Side-chain changes in an antibody Fv modelled against a Paenibacillus DUF3221 protein

The target was a DUF3221 domain-containing protein from Paenibacillus, possibly a single domain of it. The modelled site spanned strands, loops and a short helix, mixing hydrophobic surface with acidic and basic side chains. All structures and outcomes came from computational prediction, and none was measured in an assay.

Target sequence: MKPLLLALLIAMAFTTGCTTSSQKAEPQNKEQNNDSEEFRIDEGRIVEKTMRWENTYLVLLIPNLSKEEVMTKTRNQLVEENKEQDIAYYFVDKKLYNTLDIGQQVRVKAELHQLEPYPPIRSAIKLEVLE

Starting Fv: VH: EVQLVESGGGLVQPGGSLRLSCAASGFDDDYYQVHWVRQAPGKGLEWVAYINAFVGRTSYADSVKGRFTISADTSKNTAYLQMNSLRAEDTAVYYCARIAIITVGAFEYWGQGTLVTVSS VL: DIQMTQSPSSLSASVGDRVTITCRASQSIGDDLAWYQQKPGKAPKLLIYSATRLQSGVPSRFSGSRSGTDFTLTISSLQPEDFATYYCQQYDRERVTFGQGTKVEIK

Folding the sequences together gives this model.
């Protein structure tokens, strides 16, 4: 196993107190966000397609991921290796779900509100396949 | 055979209340985002309200805020518009509409509308 | 709210004419614009989405274009069944807004 010597040097310069206290952020204050009436725009590569709760169709996106990585690693490896990135599931309709493939790069417009398991689950409004 | 069917329209006096329903059928997923859009006789389209029940988001046009409440019963695939303190200017055909993500968020699905008349 | 200014409010044209309807957004909406056709007594029907994309089942004589915040619906050769009112609509924001509509009458 090859150690991450270059990464360790940067991490050591960063802080020895990487007490990543998973201080969970307070739930978003919905009342303050509601006046914007805006969506979020996210990009990532589809690494998983799954159905939950009988009829909830989800795609898992990981930002900044090459197609080669998706095709050579497991979903669990990709999630673990990319925990610092904005990984999320996106709820889509079945019609769109059936057109999507693992490895595609996509751009998603989604609700700001989300469900908070890890990875979180967002509700898509718009999804475009980029490549 | 995707279908949206509005119901609950009718004649009501100013200051009265009415509840509209939008029943969805033929959808084979739980993706449930519904808009209400109204059209006064001889006039254009006006957005009224929105619900995304999956994440609990609602929003309203300024003209109806505080008087109308949108809600959903996902077990019945039905959205509701509770209209209180009705005014003559609320007279319109009320449509429910749903986005489809494959059309990048445009309204692909519309009901045929239900007429609400607010008259003394 | 984003205002959608649609013109003309009405027009009359003959079968075979090229018809152009314009819509201007009060601020940037990207490509998040749709065109709808509405016939009397019927619900609106989606024609164009993403400013330029033709909805499935819509005849190819319909097209959309964008230049900045200016959007155009074109009917290349007007047919008798195209008598209707046409609406643009932005959906860049949660609070969607419609143009005022353009009534197309066949001479």
């Amino acid at each position: 196993m090859k150690p991450l010597l270059l990464a360790l040097l940067i991490a050591m310069a960063f802080t020895t107190g990487c007490t990543t206290s998973s201080q969970k952020a307070e739930p978003q204050n919905k009342e303050q966000n509601n006046d914007s009436e805006e969506f979020r725009i996210d990009e990532g590569r589809i690494v998983e397609k799954t159905m939950r709760w009988e009829n909830t169709y989800l795609v898992l996106l990981i930002p900044n991921l090459s197609k080669e990585e998706v095709m050579t690693k497991t979903r669990n490896q990709l999630v673990e290796e990319n925990k610092e990135q904005d990984i999320a599931y996106y709820f889509v309709d079945k019609k769109l779900y059936n057109t999507l493939d693992i490895g595609q790069q996509v751009r998603v417009k989604a609700e700001l509100h989300q469900l908070e398991p890890y990875p979180p689950i967002r509700s898509a409004i718009k999804l475009e396949v980029l490549e | 055979e995707v279908q949206l069917v509005e119901s609950g329209g009718g004649l009501v006096q100013p200051g009265g209340s009415l509840r509209l329903s939008c029943a969805a059928s033929g959808f084979d997923d739980d993706y449930y985002q519904v808009h209400w859009v109204r059209q006064a006789p001889g006039k254009g389209l006006e957005w009224v309200a929105y619900i995304n029940a999956f994440v609990g988001r609602t929003s309203y046009a300024d003209s109806v805020k505080g008087r109308f409440t949108i809600s959903a019963d996902t077990s019945k695939n039905t959205a509701y518009l509770q209209m209180n303190s009705l005014r003559a200017e609320d007279t319109a055909v009320y449509y429910c509409a749903r986005i489809a993500i494959i059309t990048v968020g445009a309204f692909e699905y519309w009901g045929q509308g239900t007429l609400v008349t607010v008259s003394s | 709210d984003i205002q959608m200014t649609q013109s003309p409010s009405s027009l009359s044209a003959s079968v075979g004419d090229r018809v152009t309807i314009t819509c201007r957004a009060s601020q940037s909406i990207g490509d998040d614009l749709a065109w709808y056709q509405q016939k009397p007594g019927k619900a609106p029907k989606l024609l164009i989405y993403s400013a330029t994309r033709l909805q499935s089942g819509v005849p190819s004589r319909f097209s959309g274009s964008r230049s900045g915040t200016d959007f155009t619906l074109t009917i290349s050769s007007l047919q008798p069944e195209d008598f209707a009112t046409y609406y643009c609509q932005q959906y860049d924001r949660e609070r969607v807004t419609f143009g005022q509509g353009t009534k197309v009458e066949i001479k």

Numbering is sequential along each chain. Binder residues are marked VH or VL, and unmarked residues belong to the target. Each variant was compared with the baseline, the best design up to that point.

1. VH p.Asn52Lys, in CDR-H2, gave a far poorer predicted binder and was discarded. VH Asn52 had lain against Glu111 and hydrogen-bonded to it and to Ser123. The variant could not be placed reliably on the target, so its contacts were unknown. Lysine may have been too long for the space, despite the acid nearby.

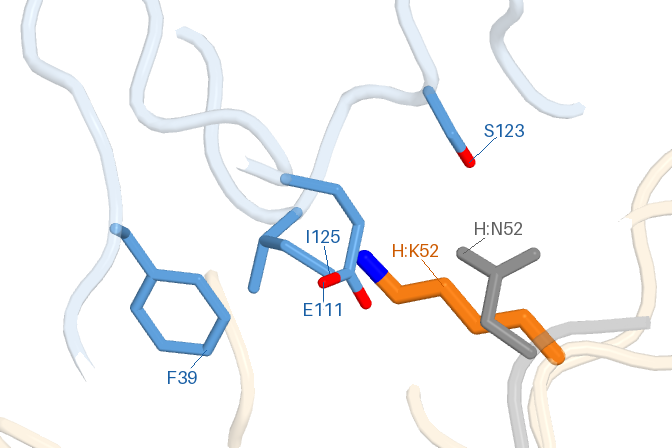
VH p.Asn52Lys overlaid on the earlier pose near Glu111 and Ser123, with the old side chain gray, the new one orange and target residues blue. Dashes in these pictures mark polar contacts in a single prediction; some don't hold up in repeat predictions, and the text doesn't count them.

2. With VH p.Val104Gln, in CDR-H3, predicted affinity rose. Valine had only rested against Lys126, whereas glutamine kept that contact and added a hydrogen bond to the Leu127 backbone. The longer, polar side chain probably helped by reaching a main-chain group that valine could not bond to. Although VH Tyr50 lost its packing against Glu111, this variant became the baseline.

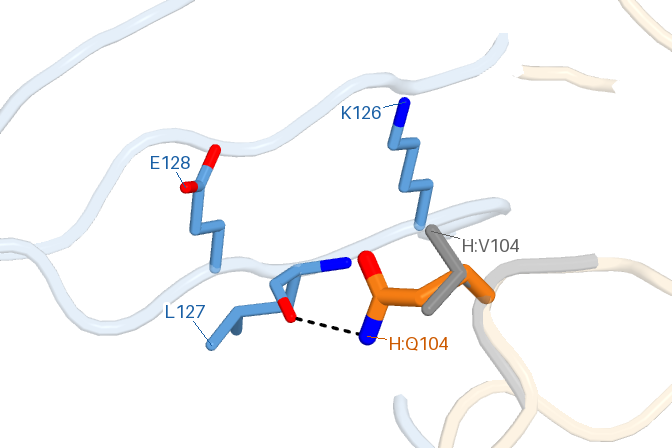
VH p.Val104Gln beside Lys126, Leu127 and Glu128, with the old binder overlaid on the new pose.

3. VL p.Glu94Arg, in CDR-L3, produced a better predicted binder and was carried forward. The glutamate had packed against Glu38 and Phe39, with its charge close to the like charges of Glu38 and Glu111. Arginine kept the Phe39 contact, formed a salt bridge with Glu111 and hydrogen-bonded to the backbone of Ser36 and Glu38, while its own backbone bonded to Glu37. Replacing repulsion with attraction plausibly outweighed the loss of contact between VH Asn52 and Glu111.

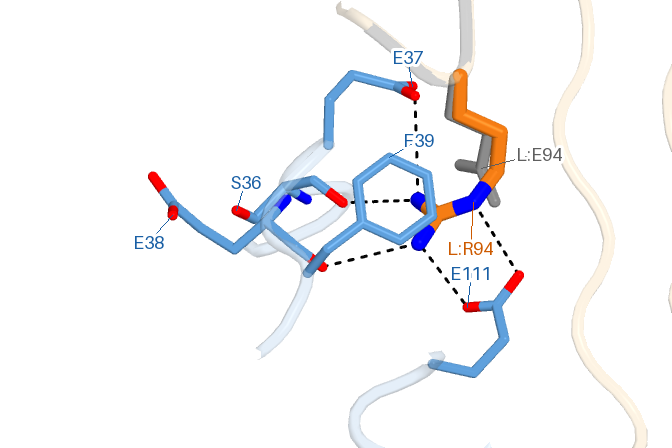
VL p.Glu94Arg with Ser36 to Phe39 and Glu111, the old binder overlaid on the new pose.

4. Predicted affinity fell sharply with VH p.Asn52Arg, which was not kept. Arginine retained asparagine's hydrogen bond to Ser123, packed against Ser123 and Glu111, and made a salt bridge with the latter. However, the binder shifted: VH Tyr31 left Val92 and Asp93 for Ser123, and VH Gln33 lost its bond to Ser123. Together with the lysine result, this suggested that a long, basic side chain here cost the surrounding interface more than a charge pair could repay.

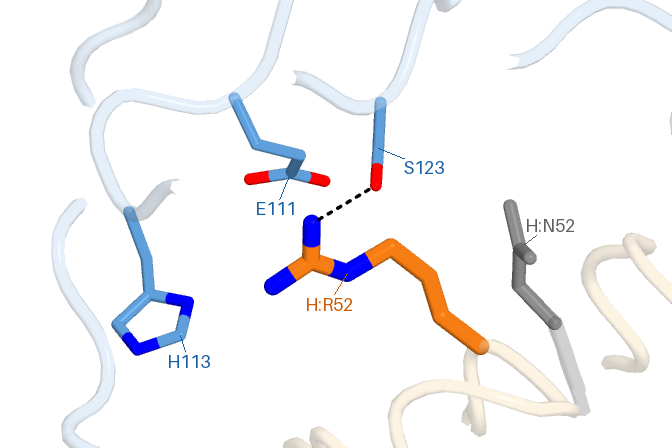
VH p.Asn52Arg near Glu111, His113 and Ser123.

5. VH p.Ile101Lys, in CDR-H3, was a much poorer predicted binder and was dropped. Isoleucine had nestled among Val92, Asp93, Leu96 and Ala124 to Leu127, with its backbone hydrogen-bonded to Asp93. Lysine only grazed Asp93 and Leu96. The Fv moved, gaining a salt bridge from VH Arg57 to Glu37 but bringing VH Asp29 near the like-charged Asp93. The largely nonpolar pocket apparently did not accommodate a charged group.

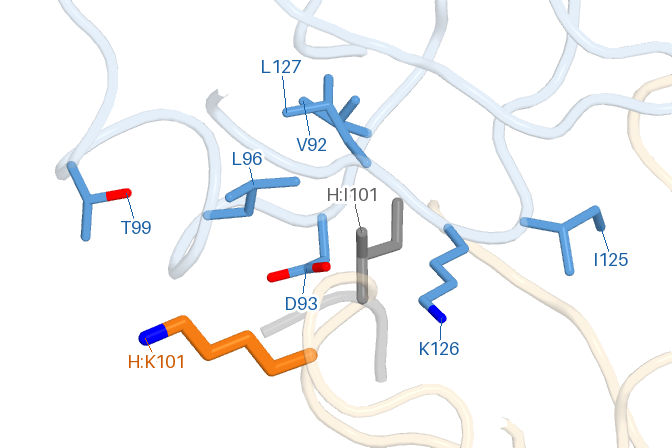
VH p.Ile101Lys with Val92, Asp93, Leu96 and Ile125 to Leu127.

6. VH p.Asp30Gln, in CDR-H1, left predicted affinity essentially unchanged, and the baseline stood. Aspartate's salt bridge with Lys2 disappeared and the pose shifted, but glutamine preserved the packing and main-chain hydrogen bond with Asn55. The salt bridge therefore seemed to contribute little.

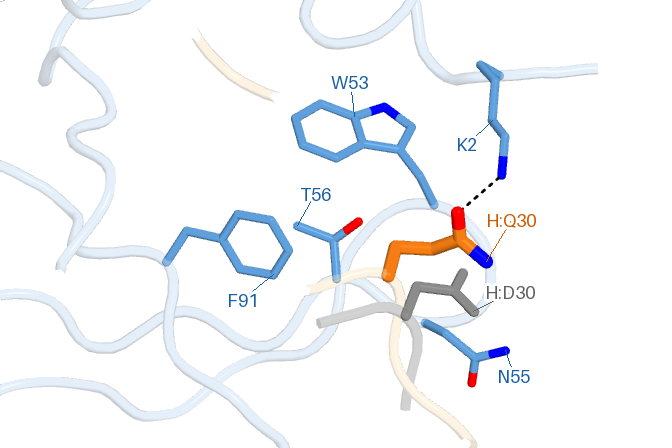
VH p.Asp30Gln near Lys2, Asn55 and Thr56.

7. Predicted affinity fell with VH p.Val55Met, in CDR-H2, so valine was retained. It had packed against Glu111, His113 and Ser123. Methionine kept Ser123 but exchanged the others for Gln114 and Leu115, while VH Arg57 went from packing against Glu111 to a salt bridge with it. The compact, branched valine may have fitted this surface better than a long, flexible chain.

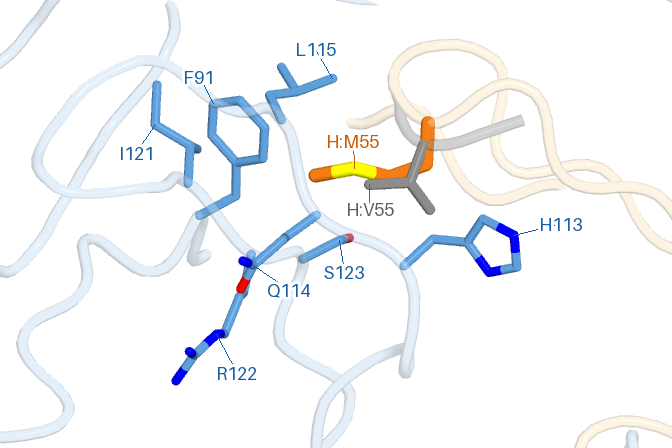
VH p.Val55Met with His113, Gln114, Leu115 and Ser123.

8. VH p.Gly56Tyr, also in CDR-H2, was neither a better nor a poorer predicted binder and was not adopted. Glycine had made only glancing contact with Leu8 and His113, and tyrosine merely brushed His113. New contacts elsewhere, including VH Val55 with Gln114 and VH Ile102 with Leu96, brought no net benefit. The ring seemed to find no surface to settle against.

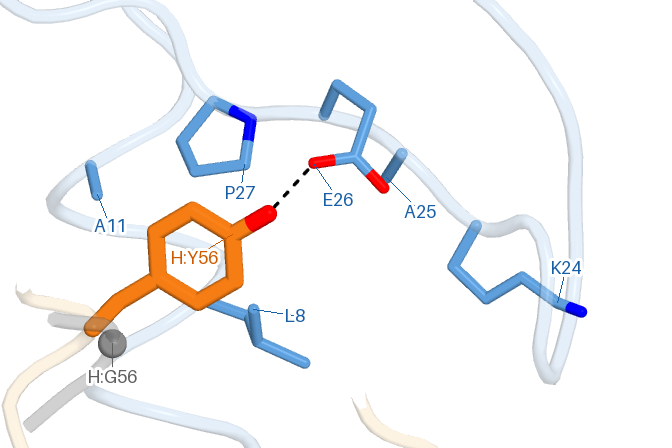
VH p.Gly56Tyr with Leu8, Ala11 and Lys24 to Pro27.

9. Predicted affinity held level with VH p.Gln33Trp, in CDR-H1, and the baseline was kept. Like glutamine, tryptophan hydrogen-bonded to Ser123 and the Ala124 backbone, and it also packed against Phe91 and Asp93. The pose shifted, however, and VH Tyr31 lost Phe91 and Val92, although VH Tyr32 gained Phe91. The larger ring appeared to redistribute the packing without improving it.

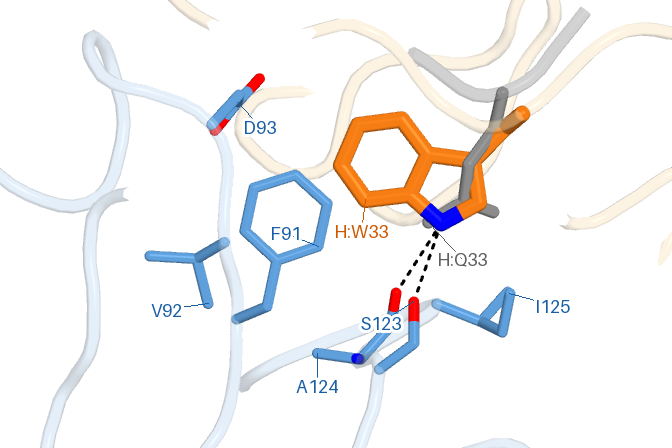
VH p.Gln33Trp with Phe91, Asp93, Ser123 and Ala124.

10. VH p.Gly56Phe made no appreciable difference to predicted affinity and was set aside. Where glycine had skimmed Leu8 and His113, phenylalanine made no consistent contact with the target. As with tyrosine, the result suggested a peripheral position where bulk was tolerated but went unused.

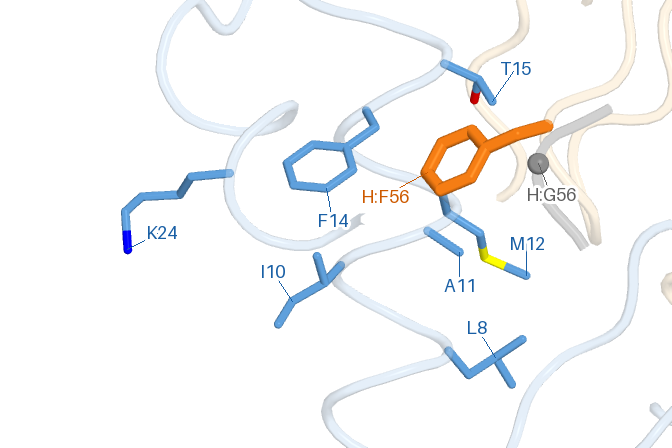
VH p.Gly56Phe with Leu8, Ala11, Met12 and Lys24.

11. VH p.Ile101Thr yielded a poorer predicted binder and was rejected. Threonine hydrogen-bonded to Asp93 and touched Lys95, but gave up isoleucine's packing against Val92, Leu96 and Ala124 to Leu127. The binder shifted and VH Gln33 lost its bonds to Ser123 and Ala124, though VH Ile102 gained contacts with Asp93 and Leu96. Even an uncharged polar group seemed ill suited to the pocket, although the penalty was smaller than for lysine.

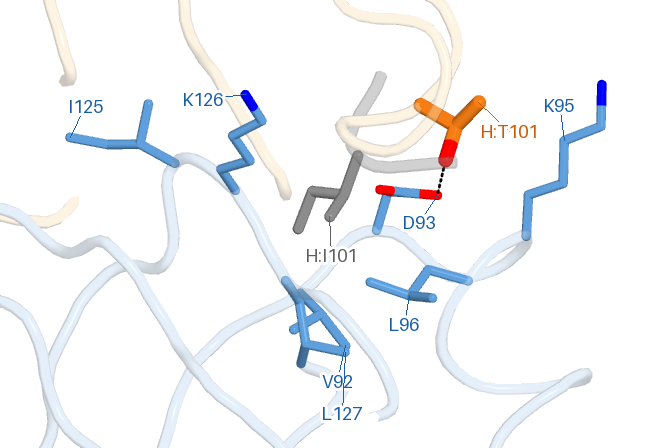
VH p.Ile101Thr with Val92, Asp93, Lys95, Leu96 and Ile125 to Leu127.

12. With VH p.Asp30Ser, predicted affinity stayed about the same, and aspartate remained in the baseline. Serine lost the Lys2 salt bridge, kept the existing Asn55 contacts and added hydrogen bonds to Thr56 and the Asn55 backbone. These probably counted for little because polar groups on an exposed surface can bond to water instead.

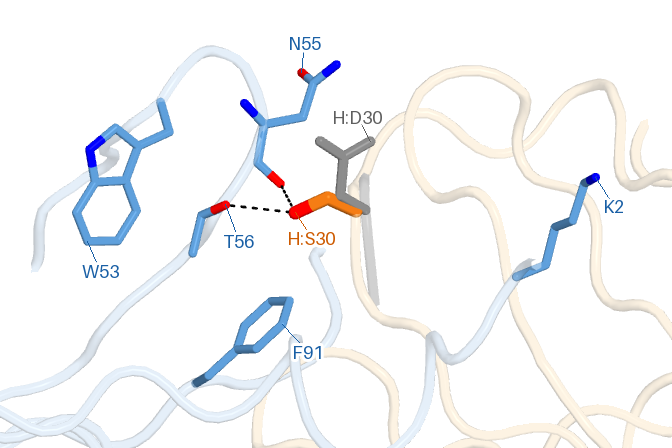
VH p.Asp30Ser near Lys2, Asn55 and Thr56.

13. Predicted affinity rose with VH p.Ile101Val, which became the baseline. Valine no longer packed against Asp93, but kept the backbone hydrogen bond to it and the packing against Val92, Leu96 and Ala124 to Leu127. The neighbouring VH Ile102 gained a backbone bond to Asp93 and packing against Asp93 and Leu96. A slightly smaller hydrophobic side chain may have let the loop sit closer while still occupying the pocket. Threonine has nearly the same shape, so the contrast pointed to the importance of nonpolar character.

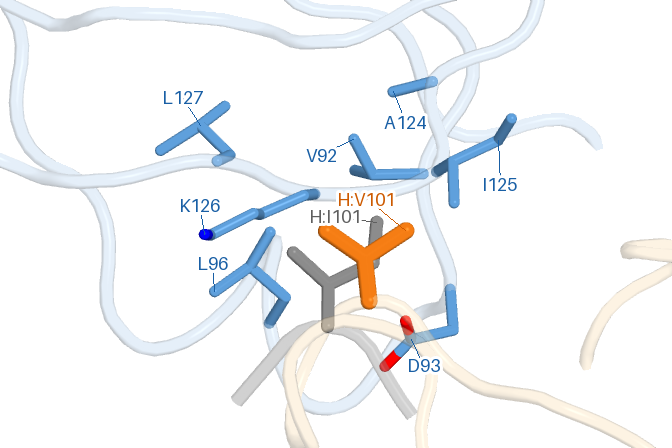
VH p.Ile101Val with Val92, Asp93, Leu96 and Ala124 to Leu127.

14. VH p.Asp30Gly gave a comparable predicted binder and was not taken up. Removing the side chain eliminated the Lys2 salt bridge and the packing against Asn55, leaving the main-chain hydrogen bond to Asn55. Every residue tried here kept that bond, suggesting that the backbone supplied whatever this position contributed.

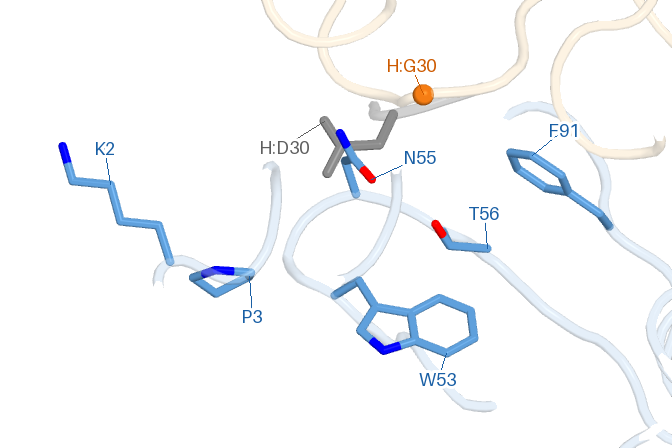
VH p.Asp30Gly near Lys2, Asn55 and Thr56.

The best design combined VH p.Ile101Val/p.Val104Gln with VL p.Glu94Arg. It was a far better predicted binder than the starting Fv, and its interface was modelled with confidence.

Final Fv: VH: EVQLVESGGGLVQPGGSLRLSCAASGFDDDYYQVHWVRQAPGKGLEWVAYINAFVGRTSYADSVKGRFTISADTSKNTAYLQMNSLRAEDTAVYYCARIAVITQGAFEYWGQGTLVTVSS VL: DIQMTQSPSSLSASVGDRVTITCRASQSIGDDLAWYQQKPGKAPKLLIYSATRLQSGVPSRFSGSRSGTDFTLTISSLQPEDFATYYCQQYDRRRVTFGQGTKVEIK

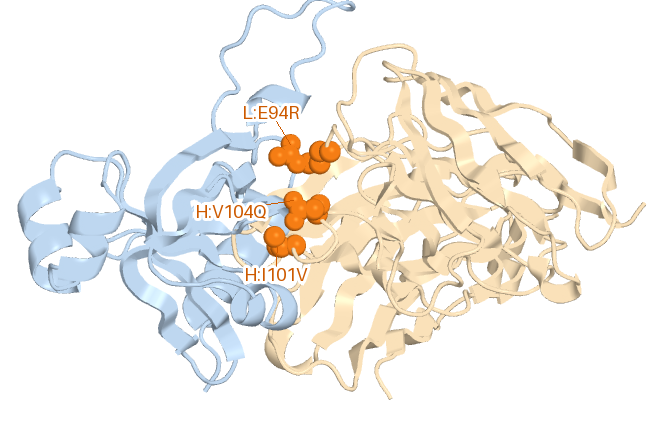
The final complex, with the target pale blue, the binder pale orange and side chains that differ from the start shown as orange spheres.

Against this target, the predictions favored a small, branched, nonpolar residue at VH 101, in the pocket formed by Val92, Leu96 and Ala124 to Leu127. They also favored a polar side chain at VH 104 able to reach the Leu127 backbone, and a basic one at VL 94 facing Glu111. Asparagine at VH 52 and valine at VH 55 were preferred to the longer residues tried. The final model also rested on aromatic packing by VH Tyr31 and VH Phe54 around Phe91, and on salt bridges such as VH Asp28 with Lys94 and VL Asp32 with Lys126, though these positions were not varied. The changes tried at VH 30, 33 and 56 were tolerated without gain. The predictions argued against long basic residues at VH 52, methionine at VH 55, polar or charged residues at VH 101, and an acid at VL 94.